The target is the Fe-S protein assembly co-chaperone HscB from Planctomycetota.

Target sequence: MDSPIGCATCGALGQLPAGNVDCFTLFGLPHRFEVDLKALHTRLLTLSRVVHPDVAGVATPEKREQALRLSSELNRAYETLRDPVARAEYLLHLAGGPSASDDKSVPPELLSEVMTLREEIEEATTGGNGQALRSLKTDLAARRESGMAQLAALVEGIETPGEAGEQGRKRLRVALNVIKYWSNLLERIPAAAPI

Starting minibinder sequence: SAEEAEEALRELIAAVEDPEKRERLARELMELFRKLSPAEKRKVLEYIEWFKELGVPVENALIGLGFLMRPKGETEEGFIARLRAAQQ

Folding the sequences together gives this model.
Amino acid sequence: MDSPIGCATCGALGQLPAGNVDCFTLFGLPHRFEVDLKALHTRLLTLSRVVHPDVAGVATPEKREQALRLSSELNRAYETLRDPVARAEYLLHLAGGPSASDDKSVPPELLSEVMTLREEIEEATTGGNGQALRSLKTDLAARRESGMAQLAALVEGIETPGEAGEQGRKRLRVALNVIKYWSNLLERIPAAAPI
Amino acid sequence: SAEEAEEALRELIAAVEDPEKRERLARELMELFRKLSPAEKRKVLEYIEWFKELGVPVENALIGLGFLMRPKGETEEGFIARLRAAQQ
Repeated sequence: MDSPIGCATCGALGQLPAGNVDCFTLFGLPHRFEVDLKALHTRLLTLSRVVHPDVAGVATPEKREQALRLSSELNRAYETLRDPVARAEYLLHLAGGPSASDDKSVPPELLSEVMTLREEIEEATTGGNGQALRSLKTDLAARRESGMAQLAALVEGIETPGEAGEQGRKRLRVALNVIKYWSNLLERIPAAAPI
Repeated sequence: SAEEAEEALRELIAAVEDPEKRERLARELMELFRKLSPAEKRKVLEYIEWFKELGVPVENALIGLGFLMRPKGETEEGFIARLRAAQQ
């Protein structure tokens, strides 16, 4: 599927759609969780060249401003689709599901786990225990990766009609909220080589 | 400060909508809080601020704070069950 703003393969310039265009449609990609990141980046580069004001051959100030807006939209859409968590959040939004602001639910026992892990990070930091910090970082990264591995399957349940779809959207919302806790804890580990 | 922590905890408990539940939680949690050292009280304030940053729902935050303040020797599962019963 080609982009409405241009051909991602040949670079032929299209027209900007009049309405709101979602990130998948902007890149000419199917509305699925699975995204080929190399193909996405290639489409970004091709479409960016097509719409860039210096290359597009724009004749008027109005068309130049449009080209700048399209370039900005392409970059924002790219950032949304390249990250699996942001992509799942976006798909949930498109399905009419709750945002993080609407629904902060997590499993009941998660908060005690998160508090215990935070205390372990602070103790290892205060004690200068680099080995404990590396072990905690590995554990938290694994917890986050495990949560991310569930996203593809959870996204499949968000478009179902009726109560089953509401439950699917709720399950995805909860999974995304949990991932946020692991990410927050990872940010609290003092400087070490990036993973 | 210890005073800021007490005010923050009272404010959080006040956000519980059910008056009977609010009163039971206030009794349980404020008793535990008063027995804390000043350092432990400052830790409670740190967690209240962190829970606000994360947007933790009030009832879940109170369970977590109860865990933080729980008497030595009580299991996490046993204490959480008791707090959930107090919220009934």

All structures and binding outcomes here are computed predictions, and none has been checked by experiment.

## Candidate 1: Tyr47Phe

What does Tyr47Phe, in the binder's helix 3, do to the strength of the complex?

Result: It is predicted to weaken it greatly, so the starting sequence remains the working design. Tyr47 rests against target Met115, Arg118 and Glu119, hydrogen bonding to Glu119 and the Met115 backbone. The variant cannot be placed reliably on the target. Phenylalanine lacks only the hydroxyl, which suggests that this group matters.

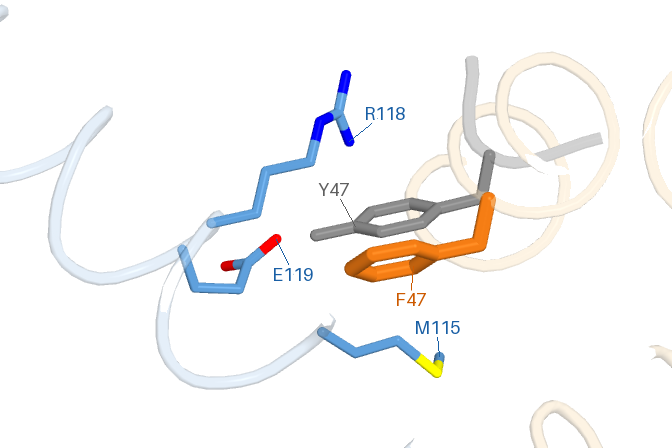
Tyr47Phe by target Met115, Arg118 and Glu119, with the old side chain gray, the new one orange and target residues blue. Here and below, any dashes link polar atoms that lie close in one sampled model; the description keeps to bonds found in a majority of the models.

## Candidate 2: Trp50Asn

Does the Trp50Asn variant bind less or more avidly than the working design?

Result: Far less avidly, by prediction, so Trp50 stays. This helix 3 residue lies against target Val114, Arg118 and Leu185 and hydrogen bonds to Asn184. Asparagine yields no dependable binding arrangement, probably because it cannot cover the same surface.

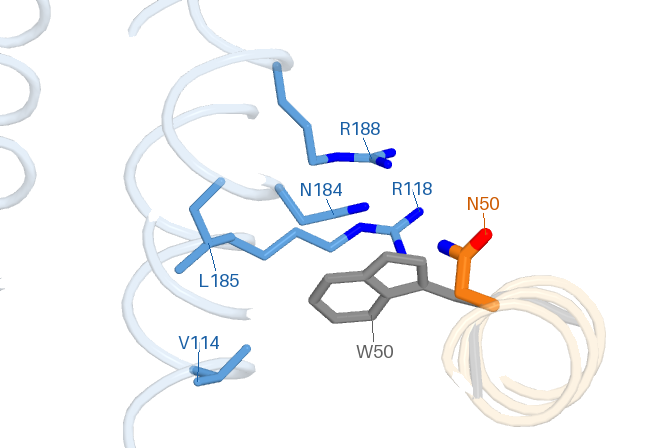
Trp50Asn, overlaid on the earlier design's pose, with target Val114, Arg118, Asn184, Leu185 and Arg188.

## Candidate 3: Gly55Asp

Is the Gly55Asp version a better binder than the working design?

Result: Yes, it is predicted to be far better, and Asp55 is carried forward. The binder's loop glycine only grazes target Lys104, whereas aspartate settles against it and forms a salt bridge. Binder Glu53 and the Leu54 backbone also gain hydrogen bonds to target Asn184 and Lys180, respectively, while some contacts go, including binder Tyr47's bond to target Met115. The gain may reflect this wider adjustment as well as the charge pair.

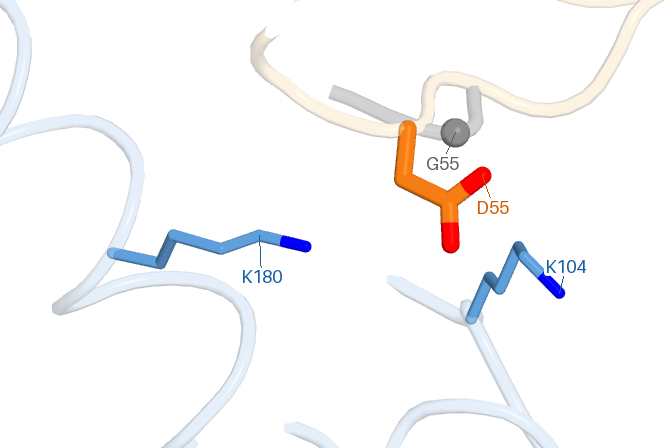
Gly55Asp with target Lys104 and Lys180.

## Candidate 4: Phe67Tyr

Is Phe67Tyr an upgrade?

Result: Yes, a predicted upgrade, and it joins the working design. Either ring, on binder helix 4, only brushes target Met115, so the contacts do not explain the gain.

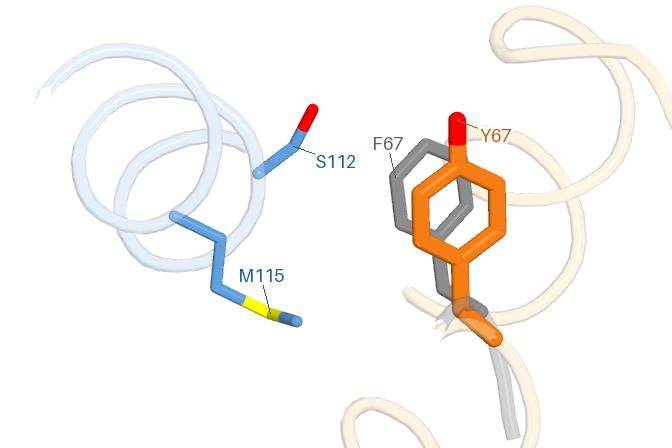
Phe67Tyr with target Ser112 and Met115.

## Candidate 5: Ala61Gly

What does Ala61Gly do to the strength of the complex?

Result: It sharply weakens the modeled complex and is dropped. Both residues make only glancing contact with target Leu111. Glycine's flexibility may destabilize binder helix 4.

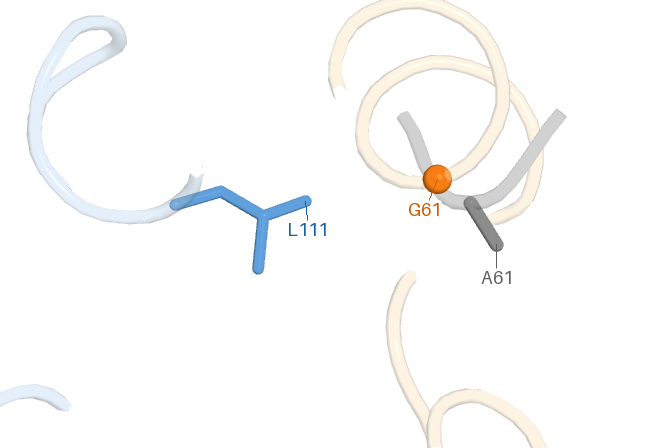
Ala61Gly with target Leu111.

## Candidate 6: Asn60Gln and Glu76Thr

With Asn60Gln and Glu76Thr together, does the binder hold on less or more avidly?

Result: Far less avidly in the model, and neither is kept. In helix 4, Asn60 skims target Leu111, and glutamine skims Val106 too. In helix 5, threonine loses Glu76's light contact with target Ser112. Its branched side chain may also suit a helix poorly, but the two mutations' effects cannot be separated here.

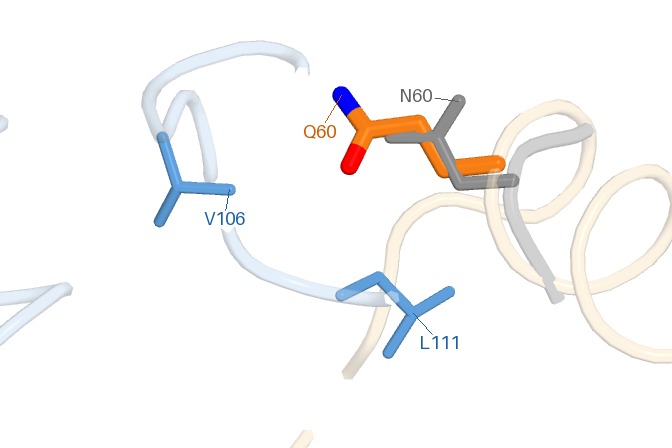
Asn60Gln with target Val106 and Leu111.

## Candidate 7: Asp55Trp

Does Asp55Trp make a better binder than the working design?

Result: No, it is predicted to be much poorer, so Asp55 stays. Tryptophan lies against target Ala100, Ser101 and Lys104 but gives up the salt bridge to Lys104. Although it touches more of the target, its bulk may be awkward in this binder loop.

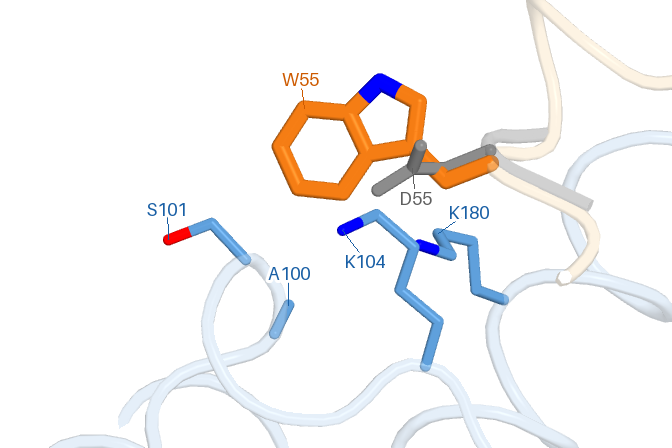
Asp55Trp with target Ala100, Ser101, Lys104 and Lys180.

## Candidate 8: Tyr47His and Gly64Val

Is Tyr47His plus Gly64Val an upgrade?

Result: No, a large predicted downgrade, with no trustworthy placement on the target, and both are discarded. Histidine may fail to reproduce Tyr47's hydrogen bond to target Glu119. Valine may crowd the spot where Gly64, in binder helix 4, approaches target Leu111 and Met115. Either or both could be responsible.

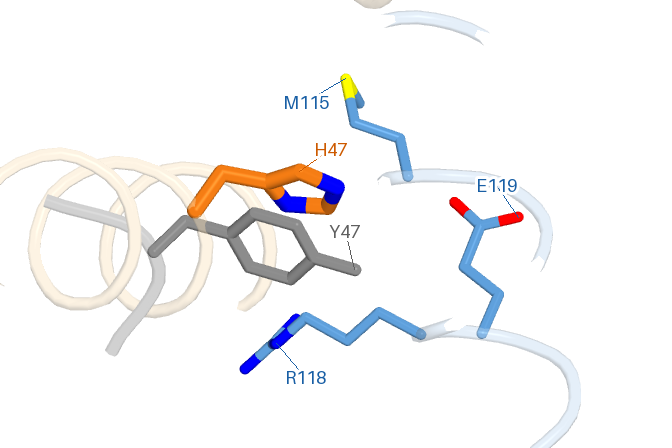
Tyr47His with target Met115, Arg118 and Glu119.

## Candidate 9: Asn60Gln and Gly66Asp

What do Asn60Gln and Gly66Asp do to the strength of the complex?

Result: They are predicted to strengthen it, and both enter the working design. These helix 4 positions change little locally: residue 60 still grazes target Leu111, and residue 66 has no lasting target contact. Elsewhere, binder Trp50 gains packing against target Arg188, binder Glu53 forms a salt bridge with that arginine, and binder Phe79 meets target Leu111. The benefit therefore seems indirect, perhaps through a steadier helix.

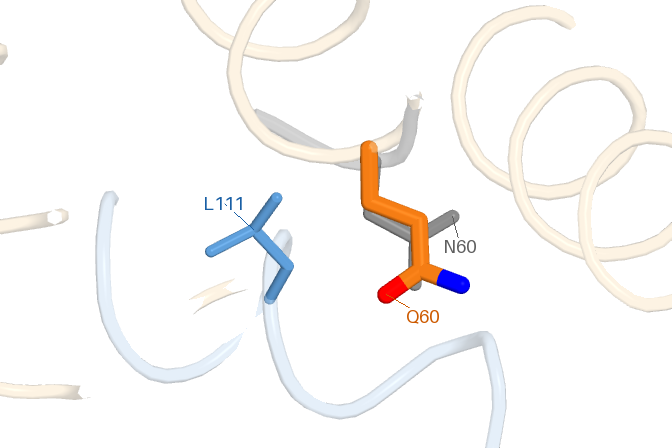
Asn60Gln with target Leu111.

## Candidate 10: Glu53Asp

Does the Glu53Asp variant bind less or more avidly than the working design?

Result: About equally avidly, as computed, and Glu53 stays. From helix 3, glutamate hydrogen bonds to target Asn184 and pairs with Arg188, while the shorter aspartate only brushes target Lys180 and Asn184. Those polar links appear dispensable, perhaps because water competes for them.

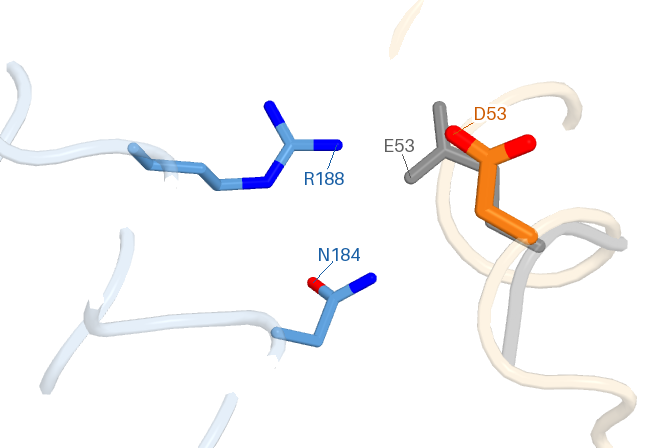
Glu53Asp with target Asn184 and Arg188.

## Candidate 11: Leu25Lys

Is the Leu25Lys version a better binder?

Result: No, it is expected to be far poorer and is set aside. Neither side chain, in helix 2, keeps contact with the target, yet the interface shifts. Binder Trp50 loses packing against target Met115 and Arg188, and binder Glu53 loses its bond to target Asn184, although binder Tyr47, Gln60 and Tyr67 gain contacts. A charge in place of leucine may disturb the binder's own hydrophobic packing.

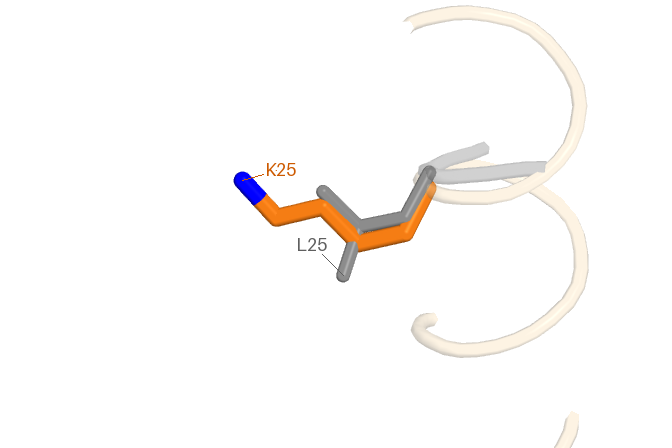
Leu25Lys, with the old binder overlaid on the new pose and no target residue near enough to draw.

## Candidate 12: Gln87His

Is Gln87His an upgrade?

Result: No, a predicted downgrade, so Gln87 remains in helix 5. Both side chains rest against target Pro108, but only glutamine hydrogen bonds to the backbone of target Val106. Losing that bond is the likely cost.

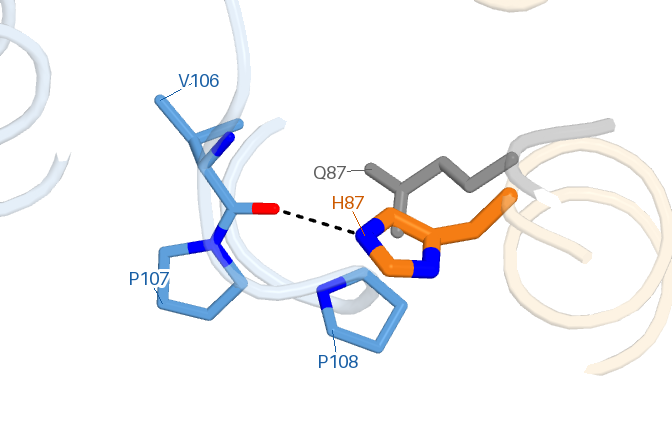
Gln87His with target Val106, Pro107 and Pro108.

## Candidate 13: Gln60Asn

What does the reversion Gln60Asn do to the strength of the complex?

Result: Nothing notable is predicted, and Gln60 stays. Either amide makes only faint contact with target Leu111. Because this variant retains binder Asp66, it points to Gly66Asp as the main source of candidate 9's gain.

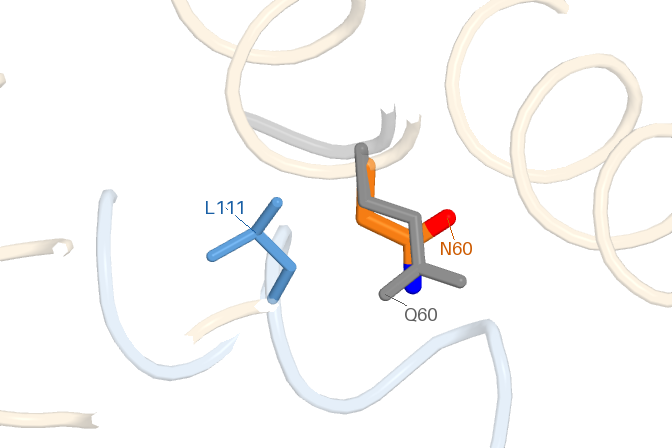
Gln60Asn with target Leu111.

## Candidate 14: Tyr47Ser

Does the Tyr47Ser variant bind less or more avidly?

Result: Far less avidly, by prediction, and Tyr47 is retained. No convincing bound arrangement emerges. Serine has a hydroxyl but is probably too short to reach target Glu119 or cover Met115 and Arg118. Taken with Tyr47Phe, this suggests that the site needs both ring and hydroxyl.

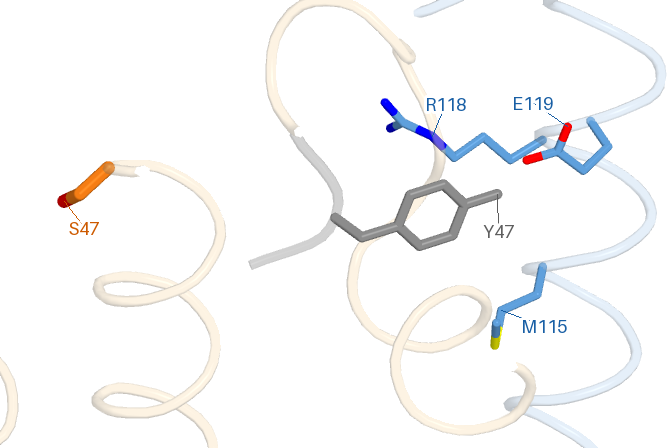
Tyr47Ser, overlaid on the earlier design's pose, with target Met115, Arg118 and Glu119.

## Candidate 15: Asp55Gly

Is the Asp55Gly version a better binder than the working design?

Result: No, they are predicted to be on par, and Asp55 stays. Glycine gives up the salt bridge and merely skims target Lys104 and Lys180. Binder Val56 loses its packing against target Tyr181, while the binder's Glu53 backbone gains a hydrogen bond to target Lys180. Given candidate 3's large gain, aspartate's value may depend on the surrounding sequence, which has since changed.

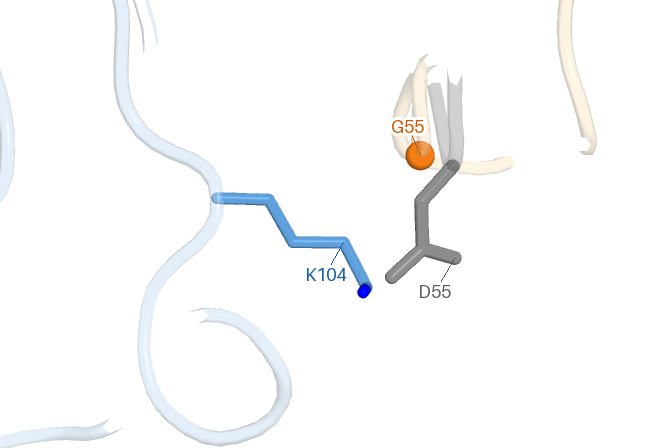
Asp55Gly with target Lys104.

## Candidate 16: Arg84Ala

Is Arg84Ala an upgrade?

Result: No, more of a sidegrade in the model, and it is not adopted. Alanine in helix 5 still sits against target Pro108, which gains packing from binder Ile80 and loses it from Gln87. Arginine's length and charge seem unnecessary here.

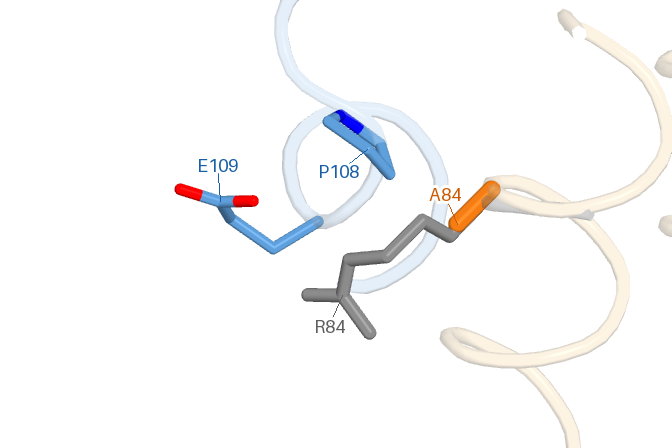
Arg84Ala with target Pro108 and Glu109.

## What does this target want from a binder?

The best design overall is candidate 9, which carries Gly55Asp, Asn60Gln, Gly66Asp and Phe67Tyr and is predicted to bind far better than the start.

Final sequence: SAEEAEEALRELIAAVEDPEKRERLARELMELFRKLSPAEKRKVLEYIEWFKELDVPVEQALIGLDYLMRPKGETEEGFIARLRAAQQ

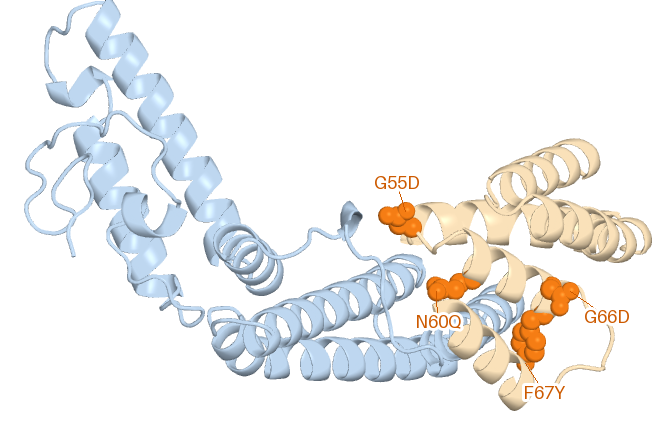
The final complex, with the target pale blue, the binder pale orange and side chains that differ from the start as orange spheres.

The predictions favor aromatic side chains that can also hydrogen bond on binder helix 3. Tyr47 covers target Met115 and Arg118 and bonds to Glu119, while binder Trp50 spans target Val114, Met115, Arg118, Leu185 and Arg188 and bonds to Asn184. Binder Phe51, Leu54, Val56, Phe79, Ile80 and Leu83 add hydrophobic contact, including with target Leu111 and Tyr181, though no candidate varies them.

At the edges, the models prefer glutamine at binder position 87, reaching the target's Val106 backbone. In the final binder, position 55 accepts aspartate or glycine, 53 either acid, 60 either amide, and 84 arginine or alanine. Tyr67 and probably Asp66 help despite little or no direct contact.

The predictions argue against removing the ring or hydroxyl of binder Tyr47, shrinking Trp50, or putting a bulky ring at 55. They also disfavor glycine at 61 and lysine at 25, positions that may support the fold behind the interface.